The target is a BrnT family toxin from bacteria.

Target sequence: MFEWDSKKADSNEAKHGVSFEEASRAFFDPGGLDGEDLAHSLKEERRYRLAQSVAGNLLVIVYTIRSRGHEKTIRLISARPANHKEKTRYQDAED

Starting minibinder sequence: MKRFSEFLSPNATREDLREYMVQLVRYMEKRSPEEMIPKLDEFIREVREALEKAPEPQKAMIEKIIEILEFARSLYLDKLKEANQ

Predicted complex (target, then binder):
């Protein structure tokens, strides 16, 4: 269901301090915000998620959705801590 | 694991409902698909019942929780299919 390239996960954690395991947990945040859905069928599209992990860290996650027949897989591309503007956007959406 | 009704009050916030989902993720980490699929069916029933009774302002958040529970269930079904290969 979640997948990622292990080398990219290692470099992302070295650079940003965020494991893809932690990032995958942010998909369970009911307050999470997803970026623009630019769906073109047959194409991988980049999407953004602004959401809290289980640990409470607010993350920006770049991912794609891959379809294999009727199954969908979330492919993680990058994850990083949210910046100040992104934290404000998340807080305003709670309002 | 606490029942969904313990997190829902007339004034429940998004953070209260997030805490239910945090509890869910931690509960799931130690359990097999065979254990979790029937448990998730039970949780989905509980949350759907709460949705029927919920004040209108809370319904959207509760619907998101149902979507996430169904997503979690599908993850376990995929694991079960792979294990039966």
């Amino acid at each position: 269901m979640f997948e990622w390239d292990s080398k990219k996960a290692d470099s992302n954690e070295a650079k940003h301090g965020v494991s893809f395991e932690e990032a995958s947990r942010a998909f369970f945040d009911p307050g999470g915000l997803d970026g623009e859905d630019l769906a073109h069928s047959l194409k991988e599209e980049r999407r953004y998620r602004l959401a809290q992990s289980v640990a409470g860290n607010l993350l920006v996650i770049v991912y794609t959705i891959r379809s294999r027949g009727h199954e969908k897989t979330i492919r993680l591309i990058s994850a990083r801590p949210a910046n100040h503007k992104e934290k404000t956007r998340y807080q305003d959406a709670e309002d | 694991m606490k029942r969904f009704s313990e997190f829902l009050s007339p004034n429940a916030t998004r953070e209260d409902l997030r805490e239910y989902m945090v509890q869910l993720v931690r509960y799931m980490e130690k359990r097999s698909p065979e254990e979790m699929i029937p448990k998730l069916d039970e949780f989905i029933r509980e949350v759907r019942e709460a949705l029927e009774k919920a004040p209108e302002p809370q319904k959207a958040m509760i619907e998101k929780i149902i979507e996430i529970l169904e997503f979690a269930r599908s993850l376990y079904l995929d694991k079960l299919k792979e294990a039966n290969q």

All structures and effects on binding described here were computed from a model of the interface, and none was measured.

## Mutant 1: Glu29Asp

Glu29Asp, in the binder's first helix, was predicted to bind about as tightly as the starting design. Glu29 formed a salt bridge with target Arg25, and the shorter aspartate kept it, suggesting that either acid could reach. Binder Arg14 also gained a hydrogen bond to the backbone of target Glu94. The substitution was not kept.

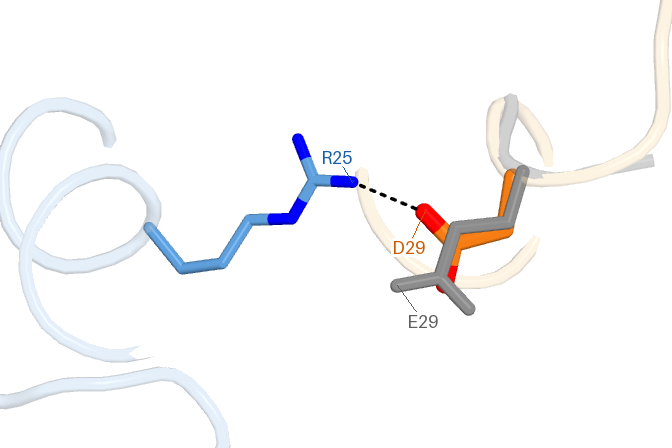
Glu29Asp beside target Arg25, with the old side chain in gray, the new one in orange and the target in blue. Dashes in these pictures mark polar contacts in a single prediction; the text follows the consensus of the predictions, so the two can differ.

## Mutant 2: Ile68Gln and Leu75Val

If tested, Ile68Gln with Leu75Val was expected to come out behind the starting design. In the binder's third helix, Ile68 lay against target Phe28 and Pro30, whereas glutamine retained only Phe28. The smaller Val75 hardly reached target Met1, which leucine had covered. Both substitutions plausibly weakened nonpolar packing, despite a new salt bridge between binder Lys81 and target Glu71.

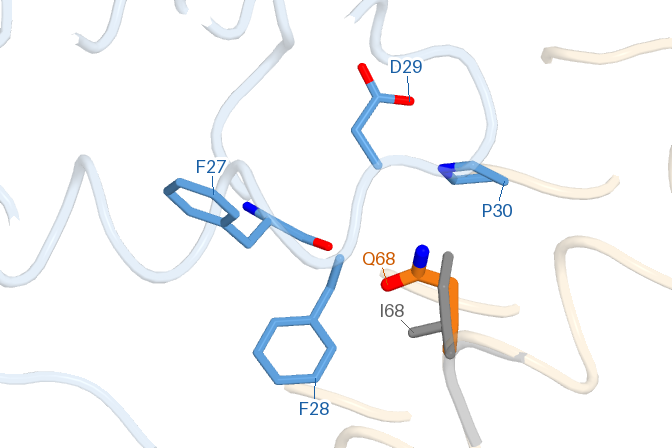
Ile68Gln with target Phe27, Phe28, Asp29 and Pro30.

## Mutant 3: Glu29Ser

For Glu29Ser, the predicted consequence for complex formation was a loss relative to the starting design. Serine, short and uncharged, gave up the salt bridge to target Arg25 and found no lasting contact in its place. Since aspartate had been tolerated, the negative charge seemed to matter more here than the exact length of the side chain.

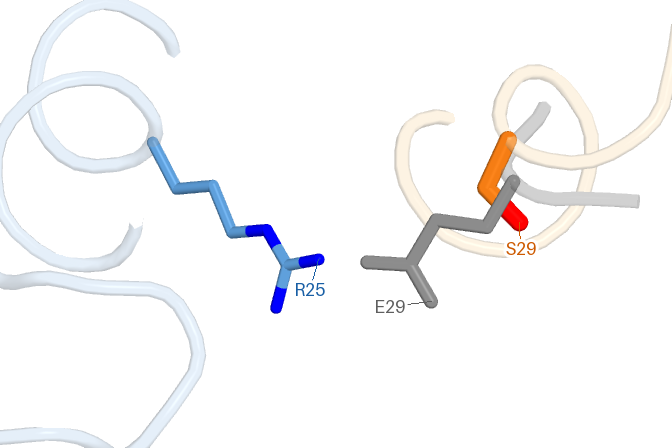
Glu29Ser with target Arg25.

## Mutant 4: Arg14Tyr and Arg18Gln

Arg14Tyr with Arg18Gln was predicted to bind far more loosely than the starting design. In the first helix, Arg14 had hydrogen-bonded to the backbone of target Gly31 and leaned on Glu94, while Arg18 had bonded to the backbone of target Ser53 and rested against Gln52. The mutant could not be placed reliably on the target, so its contacts were unknown and neither substitution could be singled out.

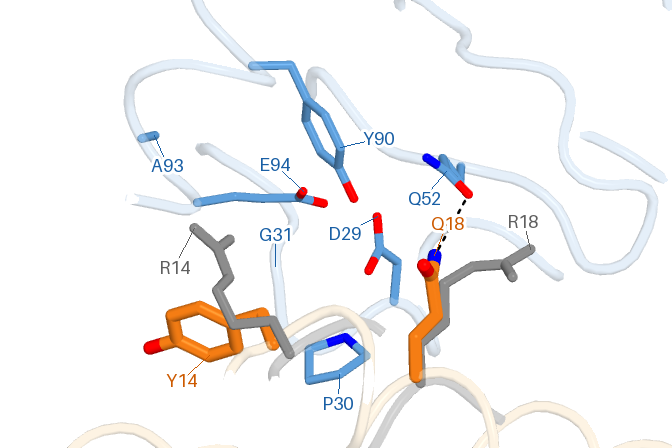
Arg14Tyr and Arg18Gln with target residues including Gly31, Gln52 and Glu94.

## Mutant 5: Met21Leu and Val25Tyr

Met21Leu with Val25Tyr was expected to fall far behind the starting design. Binder Met21 had touched target Pro30, and Val25, one helical turn along, had nestled among target Arg25, Phe28 and Val54. No dependable binding geometry emerged for the mutant. Tyrosine may have been too bulky for the space around valine, although the branched leucine could also have contributed.

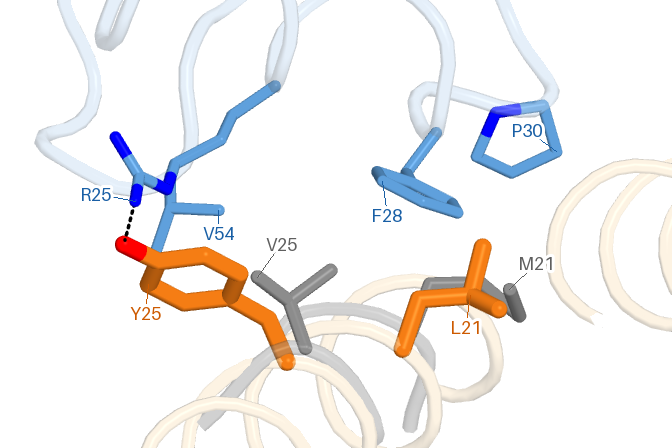
Met21Leu and Val25Tyr with target Arg25, Phe28, Pro30 and Val54.

## Mutant 6: Ile68Leu

Ile68Leu brought a computed gain in binding over the starting design. Leucine met the same target residues as isoleucine, Phe28 and Pro30, while binder Met21 gained a contact with Phe28 and binder Met28 lost one. The two isomers differ only in where they branch, so a better fit to this nonpolar patch was the likely explanation. This mutant became the best design so far.

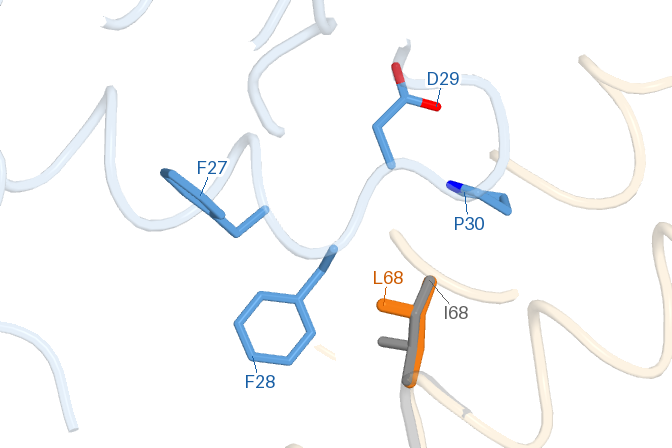
Ile68Leu with target Phe27, Phe28, Asp29 and Pro30.

## Mutant 7: Val22Tyr and Asp78Lys

Val22Tyr with Asp78Lys was modelled as a looser binder than the best design so far. Val22, in the first helix, had touched only target Val54. Tyrosine also reached target Phe28, Asp29, Gln52 and Ser53, and hydrogen-bonded to the Gln52 backbone. In the third helix, Lys78 removed a negative charge near target Glu71 and lay against target Met1.

However, binder Arg18 lost its bond to target Ser53, and binder Arg26 lost contact with target Val54. The added contacts may have been worth less than those displaced.

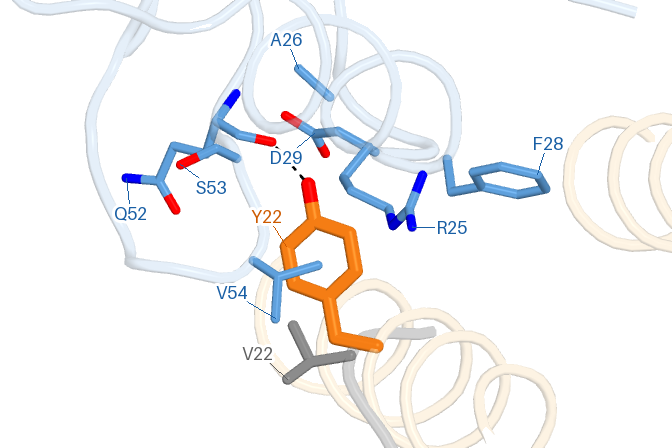
Val22Tyr with target residues including Phe28, Gln52, Ser53 and Val54.

## Mutant 8: Ile65Val

In a test, Ile65Val was expected to finish level with the best design so far. Trimming this third-helix side chain removed its contact with target Pro30, while binder Arg18 picked up one with target Asp29. The lost contact seemed either minor or compensated, and isoleucine was retained.

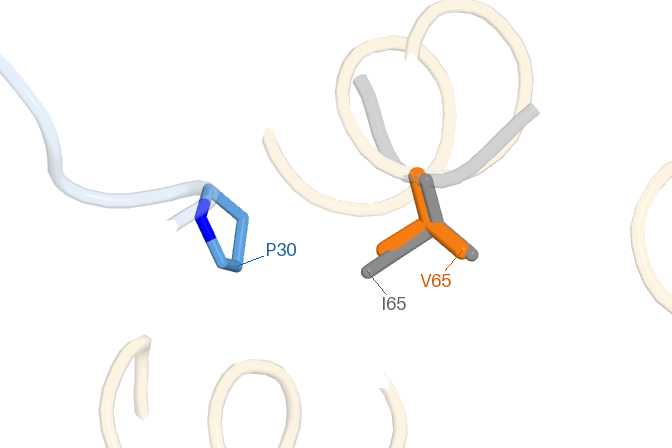
Ile65Val with target Pro30.

## Mutant 9: Glu29Tyr and Leu68Met

Glu29Tyr with Leu68Met produced a large predicted loss against the best design so far. Tyr29 gave up the salt bridge to target Arg25 without finding another stable partner. Met68 kept target Phe28 and Pro30 and added Asp29, but binder Arg26 slipped from target Val54. The missing bridge probably contributed, as with serine, though the share due to methionine could not be separated.

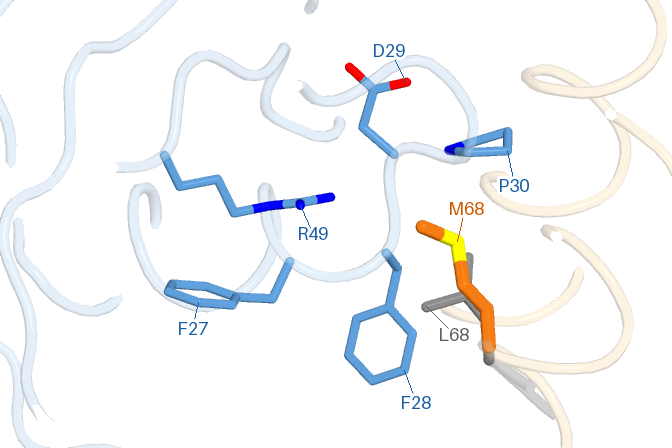
Leu68Met with target residues including Phe28, Asp29 and Pro30.

## Mutant 10: Val22Tyr and Glu29Asp

Val22Tyr with Glu29Asp was predicted to bind less tightly than the best design so far. Binder Asp29 preserved the bridge to target Arg25. Tyr22 still met target Val54 and hydrogen-bonded to the backbones of target Gln52 and Ser53, while binder Arg18 again lost its Ser53 bond. Because Glu29Asp alone had been neutral, tyrosine was the likelier cause, perhaps by crowding the arginine away from that backbone.

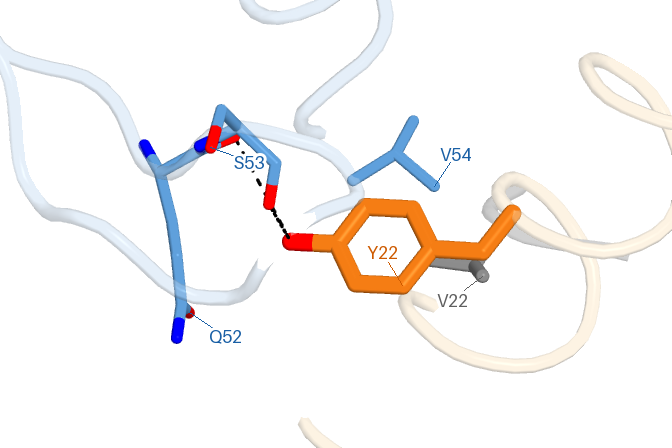
Val22Tyr with target Gln52, Ser53 and Val54.

## Mutant 11: Asp78Gln and Glu82Leu

Asp78Gln with Glu82Leu was expected to come out ahead of the best design so far. Asp78 had held a negative charge close to target Glu71, whereas neutral glutamine hydrogen-bonded to the backbones of target Met1 and Lys72. Leu82 settled against Met1, which glutamate had only grazed. Reduced repulsion, hydrogen bonding and nonpolar contact could each have helped at this end of the third helix. Both substitutions were carried forward.

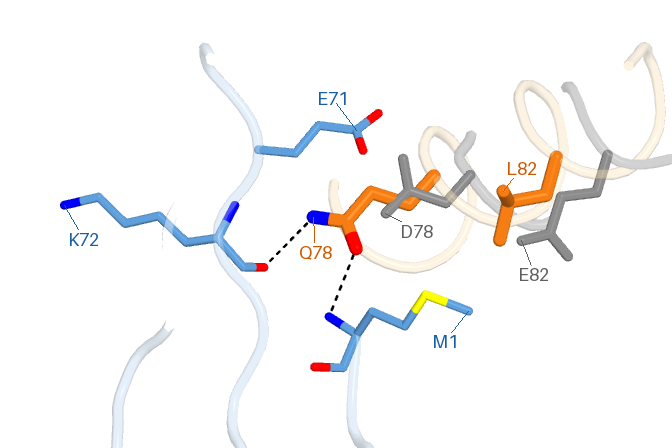
Asp78Gln and Glu82Leu with target Met1, Glu71 and Lys72.

## Mutant 12: Glu15Lys and Leu75Met

For Glu15Lys with Leu75Met, the computed effect on complex formation was a gain over the best design so far. Leu75 had contacted target Met1, but flexible methionine reached target Phe2 and Phe28, whose aromatic rings suit its sulfur-containing side chain. In the first helix, Glu15 had lacked a consistent partner, and lysine just brushed target Glu94, possibly adding some attraction. Binder Gln78 lost its hydrogen bond to Met1. Both substitutions were kept, their separate contributions unresolved.

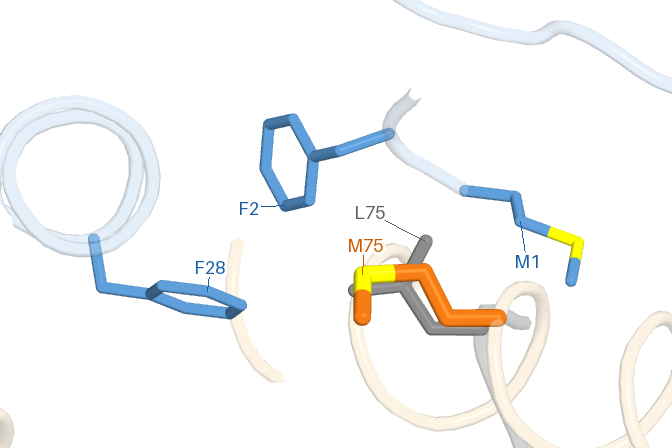
Leu75Met with target Met1, Phe2 and Phe28.

## Mutant 13: Leu17Phe and Arg18Gln

Leu17Phe with Arg18Gln was predicted to be roughly indistinguishable from the best design so far. Either side chain at position 17 only skimmed target Pro30. Gln18 stayed against Pro30 and traded arginine's contacts with target Gln52 and Ser53 for hydrogen bonds to target Asp29 and Tyr90. Binder Met61 also reached Pro30.

The exchanges apparently balanced, and neither substitution was kept. This cast suspicion on Arg14Tyr in mutant 4, although the surrounding sequence differed.

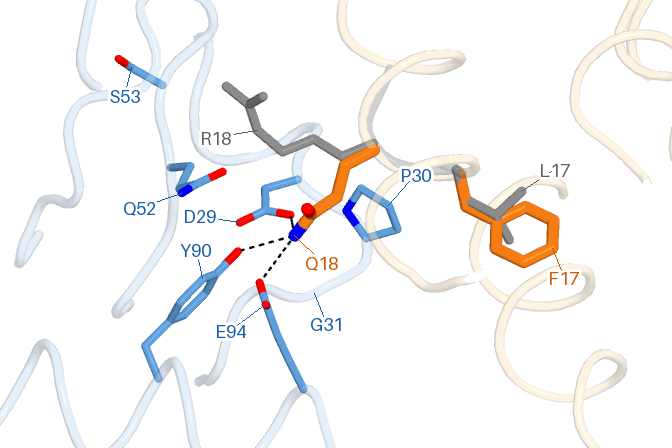
Leu17Phe and Arg18Gln with target residues including Asp29, Pro30, Ser53 and Tyr90.

## Mutant 14: Leu68Tyr

If tested, Leu68Tyr was expected to trail far behind the best design so far. Tyrosine kept leucine's contacts with target Phe28 and Pro30 and added a hydrogen bond to the backbone of target Asp29. Binder Met75 gained target Met1, but binder Lys64 lost Pro30. The contacts alone did not explain so large a drop, though the bulky ring may have fitted poorly.

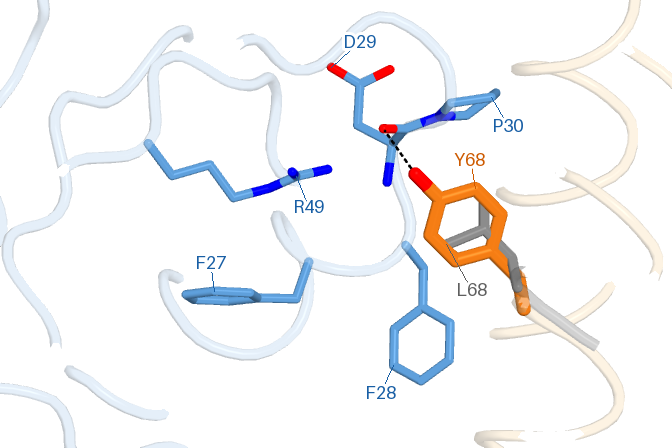
Leu68Tyr with target residues including Phe28, Asp29 and Pro30.

## Mutant 15: Leu82Phe

Leu82Phe made no appreciable difference to predicted binding compared with the best design so far. In that design Leu82 touched target Met1 only lightly, and phenylalanine made fuller contact. Extra packing near the binder's C-terminus seemed to count for little, and leucine stayed.

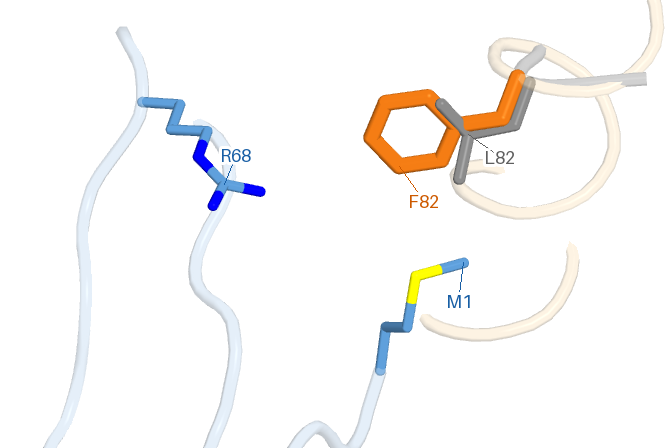
Leu82Phe with target Met1 and Arg68.

## Mutant 16: Leu68Gln and Met75Val

Leu68Gln with Met75Val was modelled as binding far more loosely than the best design so far. Gln68 still met target Phe28 and Pro30, but brought a polar amide to a nonpolar surface. Val75 lost methionine's contacts with target Phe2 and Phe28 and scarcely reached Met1. Binder Lys81 gained a contact with target Glu71. As in mutant 2, poorer hydrophobic packing was a plausible cause, with neither substitution isolated.

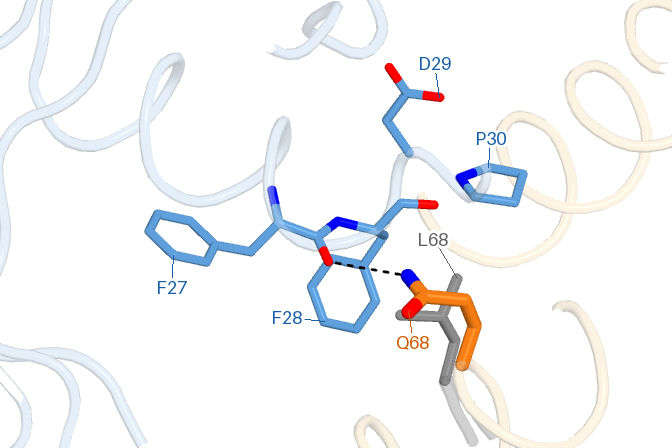
Leu68Gln with target Phe27, Phe28, Asp29 and Pro30.

## The overall best design

Mutant 12 was the best overall, carrying Glu15Lys, Ile68Leu, Leu75Met, Asp78Gln and Glu82Leu. It was predicted to bind far better than the starting design, with a confidently modelled interface.

Final sequence: MKRFSEFLSPNATRKDLREYMVQLVRYMEKRSPEEMIPKLDEFIREVREALEKAPEPQKAMIEKIIELLEFARSMYLQKLKLANQ

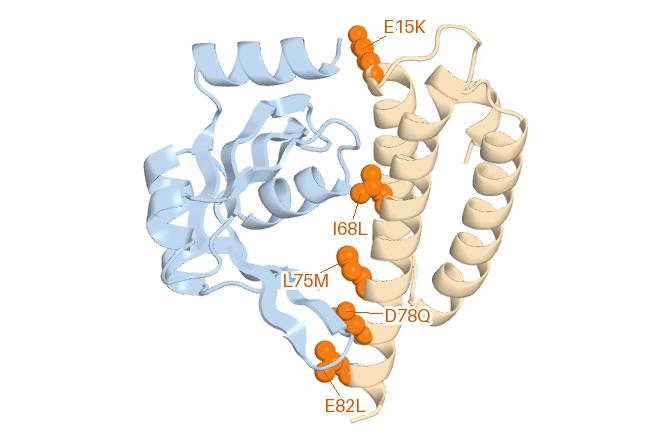
The final complex, with the target in pale blue, the binder in pale orange and the substituted side chains as orange spheres.

## What this target wants from a binder

The predictions favored well-fitted nonpolar side chains over target Phe2, Phe28 and Pro30. Binder Met21, Val25, Met28, Leu68, Phe71 and Met75 covered this surface, with the clearest evidence for leucine at 68. Around it, they favored an acid at binder position 29 facing target Arg25, and a small residue at 22 against target Val54. Binder Arg14 and Arg18 bonded to the target backbone, although glutamine was tolerated at 18 in one pairing. Near target Met1 and Glu71, a neutral hydrogen-bonding residue at 78 together with a hydrophobic one at 82 was preferred to two acids.

The predictions argued against removing the charge at 29 or placing tyrosine at 68, and probably at 22. Ile68Gln or Leu68Gln with valine at 75, Arg14Tyr with Arg18Gln, and Met21Leu with Val25Tyr were disfavored as pairs. Matching shape and charge appeared to matter more than adding contacts.